Side-chain replacements in a minibinder against a Pseudonocardiaceae protein

The target was a pyridoxamine 5'-phosphate oxidase N-terminal domain-containing protein from Pseudonocardiaceae, possibly represented here by only one domain. Its site was a mostly helical surface where leucines, alanines and a cysteine lay among polar and positively charged side chains.

Target sequence: MFPQLTPSGTADDDLLELELADPPSARPSQPQPSPARADSPNRSDDPNDPFTEGHQGAALPGSAGEHLLQCAYGTAKRARRFYDDQVLDHLNPQMKEFISRMEMAFVATSDSRGECDSSLRAGPPGFIEVLDDRHIAYPEYRGNGVLASLGNISENPHIGILMCDFVSDLIGLHVNGRARIVEDPDLRAIHPALPAEFDRGRTPERWVVVQVEESYVHCRKHIPRMAPVVRQRSWGTDDIKRKGGDYFEAKGTPRPWHRVDAEVGAG

Starting minibinder, 74 residues: SGLTDAQLLEVVRRNFEKAQQSDRPIAYIKQMTAVARPLSVKLDPKGDPESMRMLAEVQKIFEEVLRLVLELQQ

Predicted starting complex, target first:
């Protein structure tokens, strides 16, 4: 449930076009807040006060770790230019159009201890719904029952999403933010325009709704060009080799959790 | 505002000393990074000898910070 979901009240027609792949025309046209944290008069000498960081609300993108490395490696000016030119805290019209035609996304989640998982999500073009300038949603269908991404989100809402166009534009988009699990009827009650069904009449069981905190280009430099091929697969076959089988030959290797005399037989 | 570049650098130095002496240095490291990073961005284009000296000092301090962080990961 997203009671914070509001349609953008801003005049989104005023957004600058961002040139993501080609150089010199990409820039924001509107003055943006660039709060200079260095000019805060709140700095005191109290050693238990975090005053030395100043006004933490004037947050640049990026982790404390990357900021430390920028200082250590002398790249802070170059990184600041990237933050100023490419990183948004919302989706502009070009990003929304890009998402609307995506057929796959790579999703990174972590549990409460920071142990990560990455996963592929795929669907017909536009399977990732753009709900507004700050919210997207992707559907979750029945799968292998492991629920690794959803389990992580239930413990830790931070999510990273990477979308790439390998075919036409050879460009990518990062969308990072906070995820919530929302059951399909609950999301559909708020957003009745969601498609009534997806591939072959299936309705998703639930959605991952992402509140966008940052979005930025993944540059073209190393994105390979690929061609889509229609998959002619024997869906429904019982032939294990046609389903991929145990491709990595993982069966038969003992697992630490196979010591079952202390368990309830769940293995 | 009110703090000069030299005063901001002194804030960085002070927090580095606190980080070296603390049994919980990560908070001081985050605080000094939040000051040092915008200072580095400001100093980089100036090119005069004093700005170059201050920028080099920031980089040297943060090479030491990186050593401290990596030792803590052991």
């Amino acid at each position: 449930m997203f009671p914070q979901l509001t349609p953008s009240g801003t005049a989104d027609d005023d957004l600058l076009e961002l040139e993501l792949a080609d150089p010199p025309s990409a820039r924001p046209s509107q003055p943006q807040p660039s709060p200079a944290r260095a000019d805060s008069p709140n700095r005191s000498d109290d050693p238990n006060d975090p005053f030395t960081e100043g006004h933490q609300g004037a947050a640049l993108p990026g982790s404390a770790g990357e900021h430390l490395l920028q200082c250590a490696y002398g790249t802070a000016k170059r990184a600041r230019r990237f933050y100023d030119d490419q990183v948004l805290d919302h989706l502009n019209p070009q990003m929304k159009e890009f998402i609307s035609r995506m057929e796959m996304a790579f999703v990174a989640t972590s549990d409460s201890r920071g142990e990560c998982d990455s996963s592929l999500r795929a669907g017909p073009p536009g399977f990732i719904e753009v709900l507004d300038d700050r919210h997207i949603a992707y559907p979750e269908y029945r799968g292998n029952g492991v629920l690794a991404s959803l389990g992580n989100i239930s413990e830790n809402p931070h999510i990273g999403i990477l979308m790439c166009d390998f075919v036409s534009d050879l460009i990518g988009l990062h969308v990072n933010g906070r995820a919530r699990i929302v059951e399909d009827p609950d999301l559909r009650a708020i957003h009745p325009a969601l498609p009534a069904e997806f591939d072959r009449g299936r309705t998703p069981e639930r959605w991952v709704v992402v509140q966008v905190e940052e979005s930025y280009v993944h540059c073209r430099k190393h994105i390979p060009r690929m061609a889509p091929v229609v998959r002619q697969r024997s869906w429904g076959t019982d032939d294990i080799k046609r389903k991929g089988g145990d491709y990595f030959e993982a069966k038969g290797t003992p697992r630490p959790w196979h010591r079952v005399d202390a368990e309830v037989g769940a293995g | 505002s009110g703090l000069t570049d030299a005063q901001l650098l002194e804030v960085v130095r002070r927090n580095f000393e606190k980080a070296q002496q603390s049994d919980r240095p990560i908070a001081y490291i985050k605080q000094m990074t939040a000051v040092a990073r915008p200072l580095s961005v400001k100093l980089d284009p100036k090119g005069d000898p004093e700005s170059m000296r201050m920028l080099a000092e920031v980089q040297k301090i943060f090479e030491e910070v990186l050593r401290l962080v990596l030792e803590l990961q052991q």

All structures were generated by modelling, and every effect on binding was predicted from them rather than measured.

The starting binder met the target with its second and third helices. On helix 2, Thr33 lay against target His67, Arg37 against His67 and Cys71, Val41 against Ala76, Lys77 and Arg80, and Asp44 against Lys77. On helix 3, Gln59 met target Gly74, while Phe62, Val65 and Leu66 shared a nonpolar patch formed by target Leu68, Leu69, Cys71 and Ala72. This design was the first running best, and each mutant was built on the running best of its time.

For the binder carrying Phe62Ala, predicted association with the target was disfavored relative to the running best. The ring had covered target Leu68, Cys71 and Ala72, and with only a methyl group there the binder could not be placed reliably. The starting arrangement seemed to depend on that coverage.

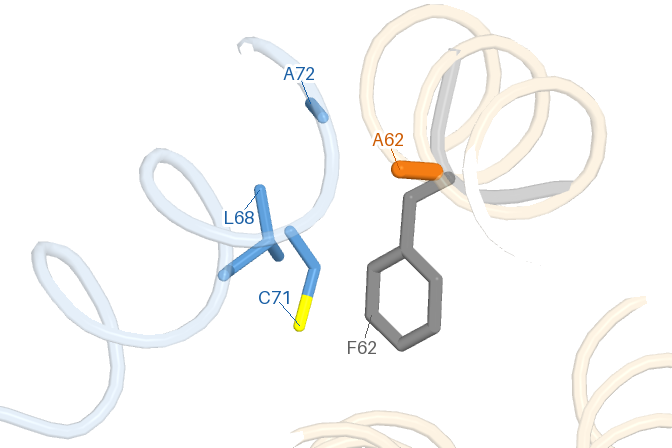
Phe62Ala near target Leu68, Cys71 and Ala72, with the old side chain gray, the new one orange and target residues blue. Dashes in these pictures mark polar contacts in a single prediction; the text goes by what most predictions agree on, which may be fewer bonds.

The Val41Asn variant was predicted to be a worse binder than the running best. Valine had rested against target Ala76, Lys77 and Arg80, and the mutant gave no dependable complex. Lysine and arginine have hydrocarbon stems beneath their charged tips, which probably suited valine better than a polar amide.

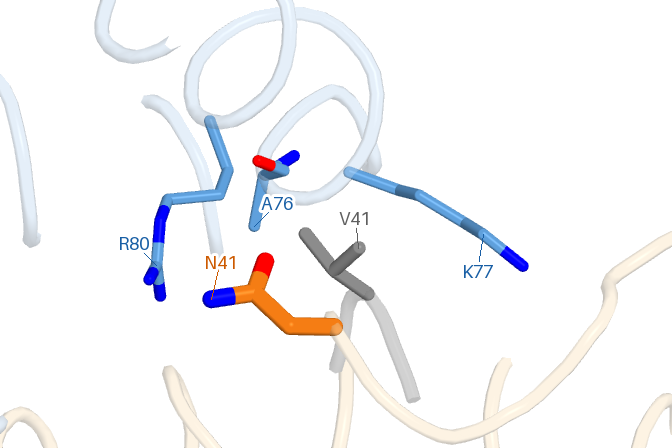
Val41Asn beside target Ala76, Lys77 and Arg80.

When Gln59Phe was introduced, the prediction was looser binding. Glutamine had touched target Gly74, a loop residue that offers only backbone. A rigid ring may have been hard to accommodate there, although the mutant's placement was too uncertain to show it.

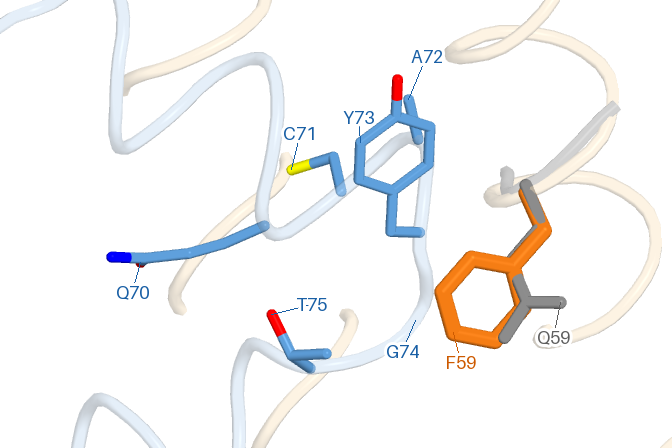
Gln59Phe with the target stretch from Gln70 to Thr75.

Gln59Lys was evaluated next, and the result was a looser predicted binder than the running best. No trustworthy geometry replaced the contact with target Gly74. Since a flexible cation and an aromatic ring both lost ground, neutral, polar glutamine appeared the better match for this piece of backbone.

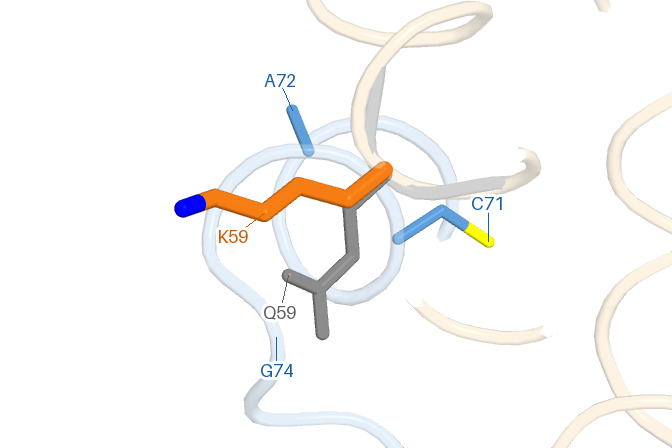
Gln59Lys near target Cys71, Ala72 and Gly74.

Once Phe62Leu was introduced, the design became a weaker binder in the calculation and had no well-defined position on the target. Leucine kept the hydrophobic character, but in this background it apparently could not stand in for the flat ring over target Leu68, Cys71 and Ala72.

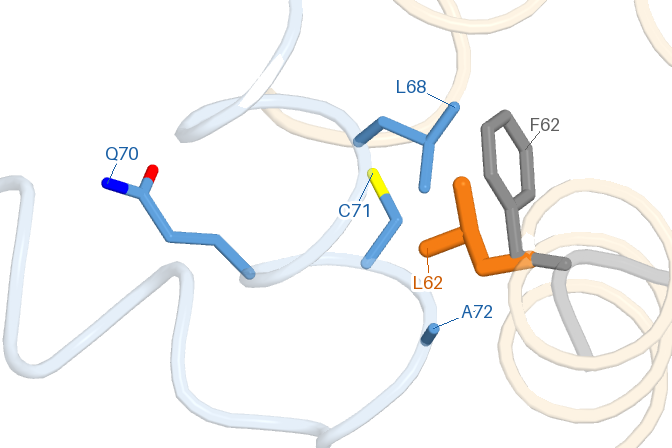
Phe62Leu with target Leu68, Gln70, Cys71 and Ala72.

With Lys30Arg, Ser40Glu and Phe62Ile together, computed association was less favorable than for the running best. On helix 2, Lys30 had only grazed target Ala64, and Ser40 target Ala76. The new contacts could not be read with confidence. Losing the Phe62 ring was a plausible cause given the earlier mutants, but the three effects were not separated.

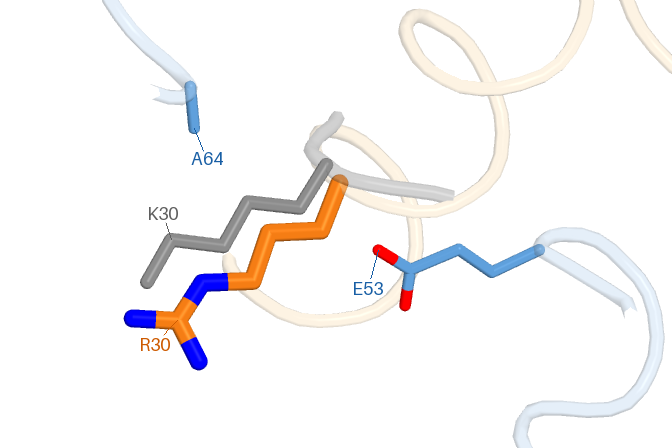
Lys30Arg near target Glu53 and Ala64.

The variant combining Leu8Ile, Ala36Leu and Pro45Gln was predicted to bind about as well as the running best. Binder position 8, on helix 1, had no lasting contact either way. Leu36 lost alanine's faint touch on target Cys71, while Gln45 lay more fully against target Lys77 than proline had. The binder shifted, bringing its Val11, Asn15 and Gln31 onto target Phe51. These added contacts brought no net benefit, and the replacements were not kept.

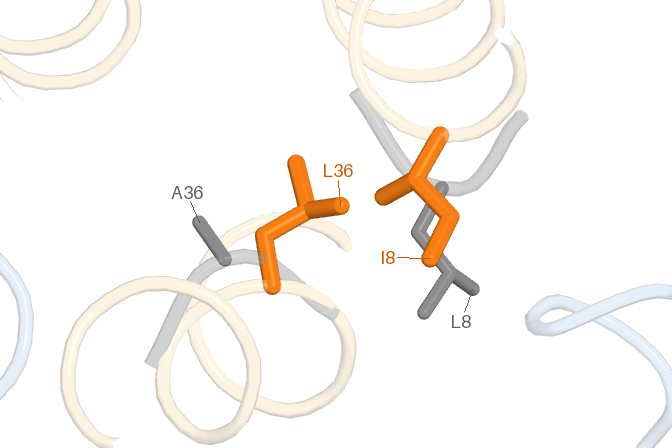
Leu8Ile and Ala36Leu, with no target residue close enough to draw.

Introducing Ser1Met left predicted binding roughly steady. The binder's terminal serine had made no persistent contact, and methionine merely brushed target Asp13 in a shifted complex, presumably burying too little surface to matter. Serine stayed.

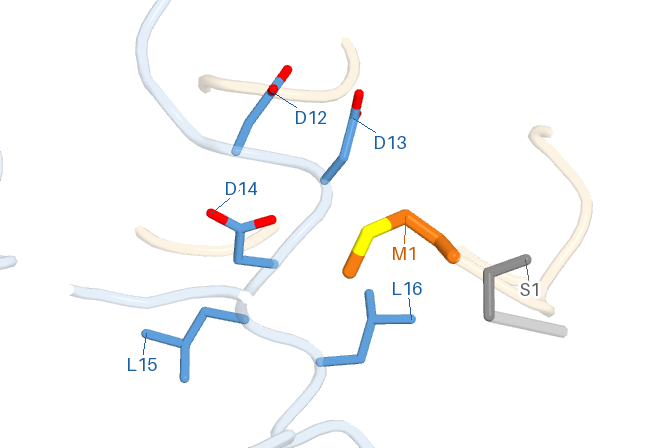
Ser1Met beside the target stretch from Asp12 to Leu16.

Arg14Glu, Val41Leu and Phe62Ala were evaluated together, giving a binder expected to hold the target more loosely than the running best. Arg14, on helix 1, had no regular partner, whereas Val41 and Phe62 both sat in the interface. No reliable complex emerged. Phe62Ala had already been unfavorable alone, so little could be concluded about the other two.

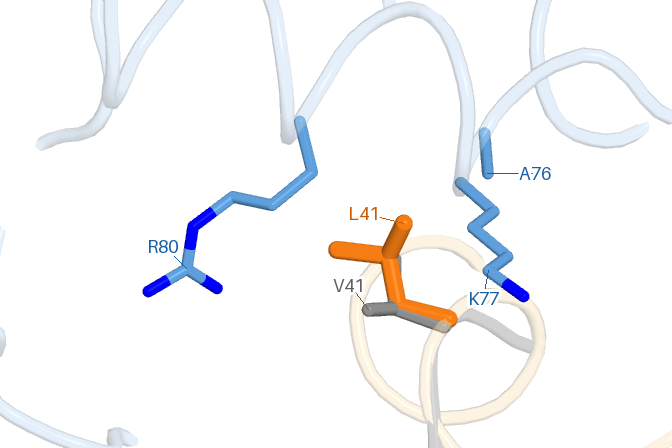
Val41Leu with target Ala76, Lys77 and Arg80.

With Thr33Trp in place, the design became a weaker predicted binder. Threonine had fitted against target His67, and the mutant's binding mode was unresolved. The much larger indole may have crowded the facing target helix. The starting design remained the running best.

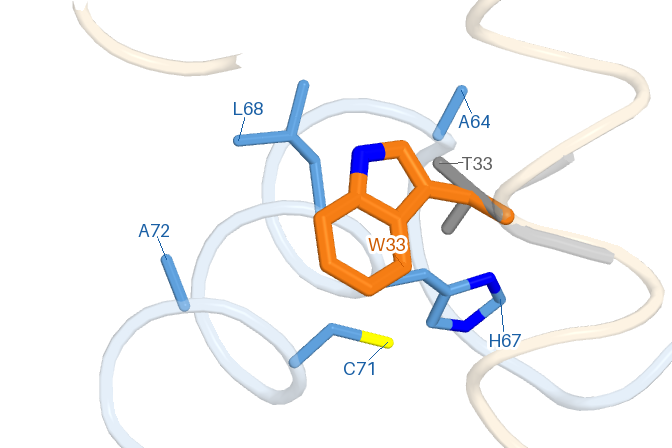
Thr33Trp among target Ala64, His67, Leu68, Cys71 and Ala72.

For the binder carrying Arg37Phe, predicted association was strongly favored over the running best. Besides touching target His67 and Cys71, arginine had hydrogen-bonded to target Gln70 and the backbone of Ala76, but it had also held a positive charge near target Arg80. Phenylalanine nestled among target Leu60, His67, Gln70, Cys71, Ala76 and Tyr83. Broader nonpolar packing and relief from charge repulsion probably outweighed the lost hydrogen bonds. As the binder moved, its Val41 and Leu43 formed backbone hydrogen bonds to target Lys77, its Gln59 bonded to the backbone of target Ala72, and its Asp44 drew back from Lys77. This mutant became the running best.

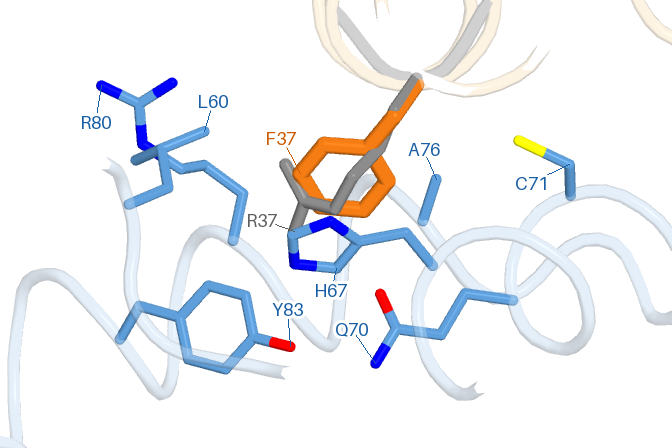
Arg37Phe among target Leu60, His67, Gln70, Cys71, Ala76, Arg80 and Tyr83.

The Phe37Asp variant was computed to be a worse binder than the running best. Of the ring's partners, aspartate retained only target His67, and the shifted binder lost the packing of its Gln59 against target Ala72. Aspartate would not repel target Arg80, so the result suggested that filling the pocket mattered beyond simply removing a positive charge.

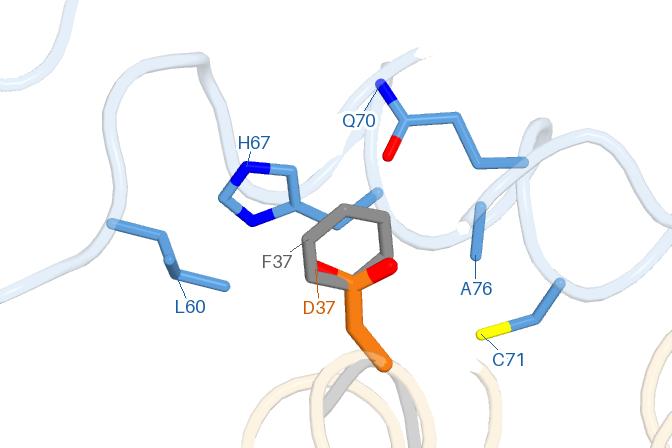
Phe37Asp with target Leu60, His67, Gln70, Cys71 and Ala76.

When Phe62Ala was introduced into the Phe37 design, the prediction was tighter binding. Alanine still met target Cys71 and Ala72 but no longer reached Leu68. The binder resettled, with its Pro45 against target Lys77 and its Glu63 against target Ala72, while its Leu66 left target Leu68. The same replacement had been unfavorable alongside Arg37. One reading was that, with Phe37 anchoring the interface, the second ring became dispensable and a small side chain let helix 3 seat differently. Ala62 was carried forward with Phe37.

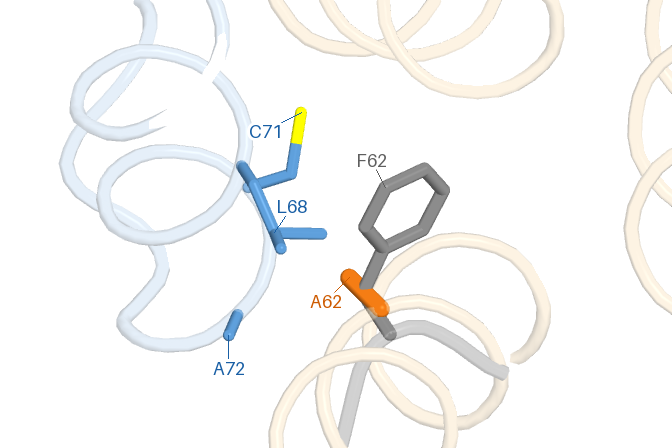
Phe62Ala beside target Leu68, Cys71 and Ala72.

The next evaluation combined Lys18Arg, Phe37Asp and Leu43Tyr, and yielded a far looser predicted binder than the running best. Lys18, on helix 1, had lacked a stable contact, and Leu43 had bonded to target Lys77 through its backbone. The mutant could not be positioned with confidence. Removing Phe37 from its pocket likely contributed, as it had alone, though the other replacements may have added to the loss.

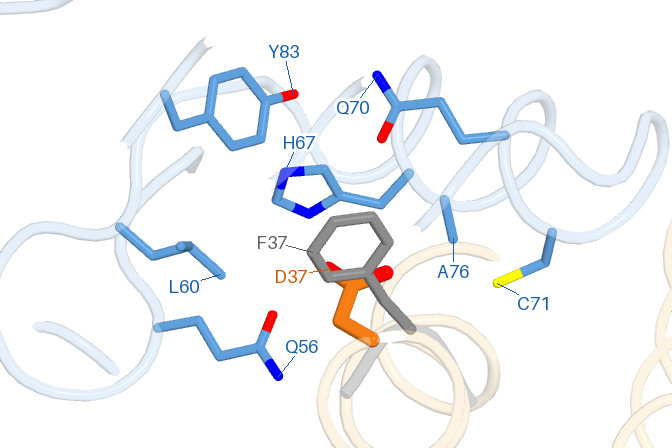
Phe37Asp near target residues including Leu60, His67, Cys71 and Tyr83.

Once Met54Leu was introduced, the design was predicted to be neither appreciably tighter nor weaker. The binder shifted, but neither side chain at this helix 3 position consistently reached the target, which fitted the neutral result. Methionine was retained.

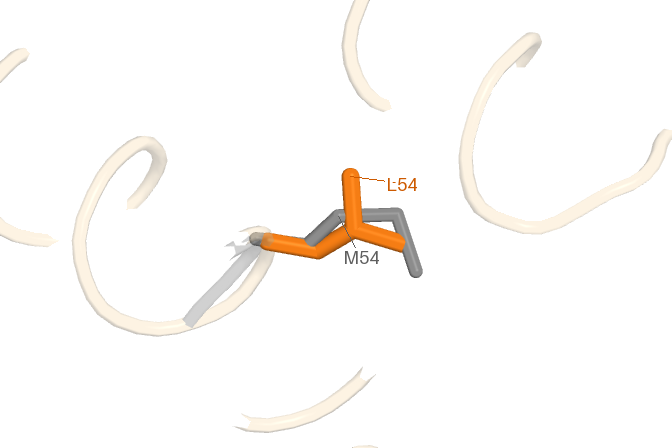
Met54Leu, with no target residue near enough to be shown.

For the binder carrying Ala27Leu, Phe37Arg and Asp44Glu, all on helix 2, modelled association was strongly disfavored relative to the running best. Ala27 had made no sustained contact, and Asp44 had only skimmed target Lys77. No credible complex was obtained. Suspicion fell on trading the pocket-filling ring for a cation near target Arg80, which also recreated the unfavorable pairing of Arg37 with Ala62, but this mutant did not isolate that change.

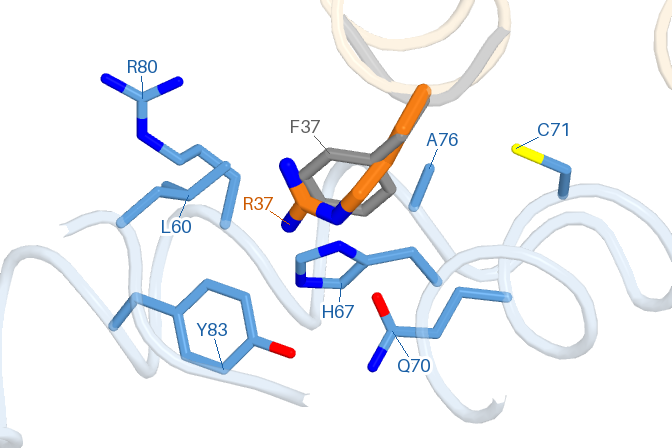
Phe37Arg with target residues including His67, Gln70, Arg80 and Tyr83.

The variant with Ser1His, Pro45Asp and Val65Ala was predicted to be a better binder than the running best. Binder position 1 remained without a regular partner. Where proline had simply leaned on target Lys77, Asp45 formed a salt bridge with it, and Ala65 kept only a trace of valine's contact with target Leu68. In the shifted complex, binder Asp44 returned to Lys77, while the backbone hydrogen bonds from binder Val41 and Leu43 disappeared. Charge pairing was a reasonable explanation for the gain, although none of these replacements was tested alone. All three were kept.

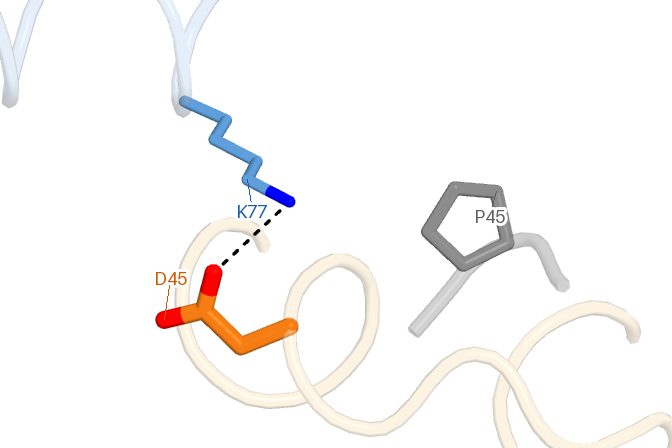
Pro45Asp beside target Lys77.

That mutant was the best design overall, and its predicted binding was far better than that of the start. It carried Ser1His, Arg37Phe, Pro45Asp, Phe62Ala and Val65Ala, and its interface was modelled with confidence.

Final sequence: HGLTDAQLLEVVRRNFEKAQQSDRPIAYIKQMTAVAFPLSVKLDDKGDPESMRMLAEVQKIAEEALRLVLELQQ

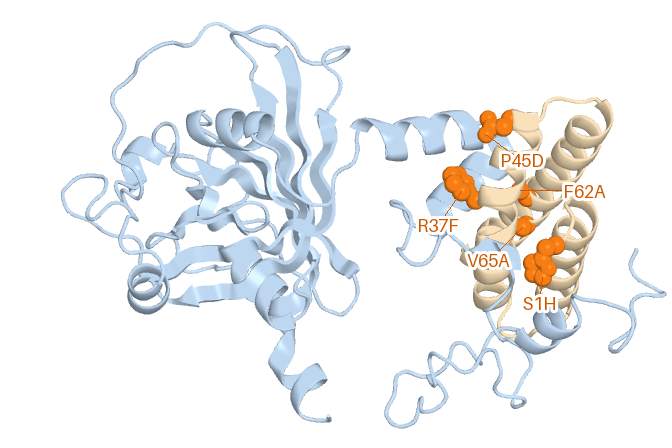
The whole final complex, with the target pale blue, the binder pale orange and side chains that differ from the start as orange spheres.

Above all, the predictions favored an aromatic, nonpolar side chain at binder position 37, where phenylalanine occupied the pocket lined by target Leu60, His67, Gln70, Cys71, Ala76, Arg80 and Tyr83. On the same helix they favored compact Thr33 against target His67 and Leu68, and nonpolar Val41 against target Ala76 and Arg80. The best design also presented acidic Asp44 and Asp45 to target Lys77, though support for Asp45 came only from a combined mutant.

On helix 3, the favored arrangement had Gln59 hydrogen-bonding to the backbone of target Ala72, Glu63 alongside that alanine, and hydrophobic Leu66 against target Leu68, Leu69 and Tyr73. Binder position 62 depended on context, with phenylalanine preferred alongside Arg37 and alanine once Phe37 was present. The predictions argued against a charge of either sign at binder position 37 and, as tested in the starting background, against tryptophan at 33, asparagine at 41, and phenylalanine or lysine at 59.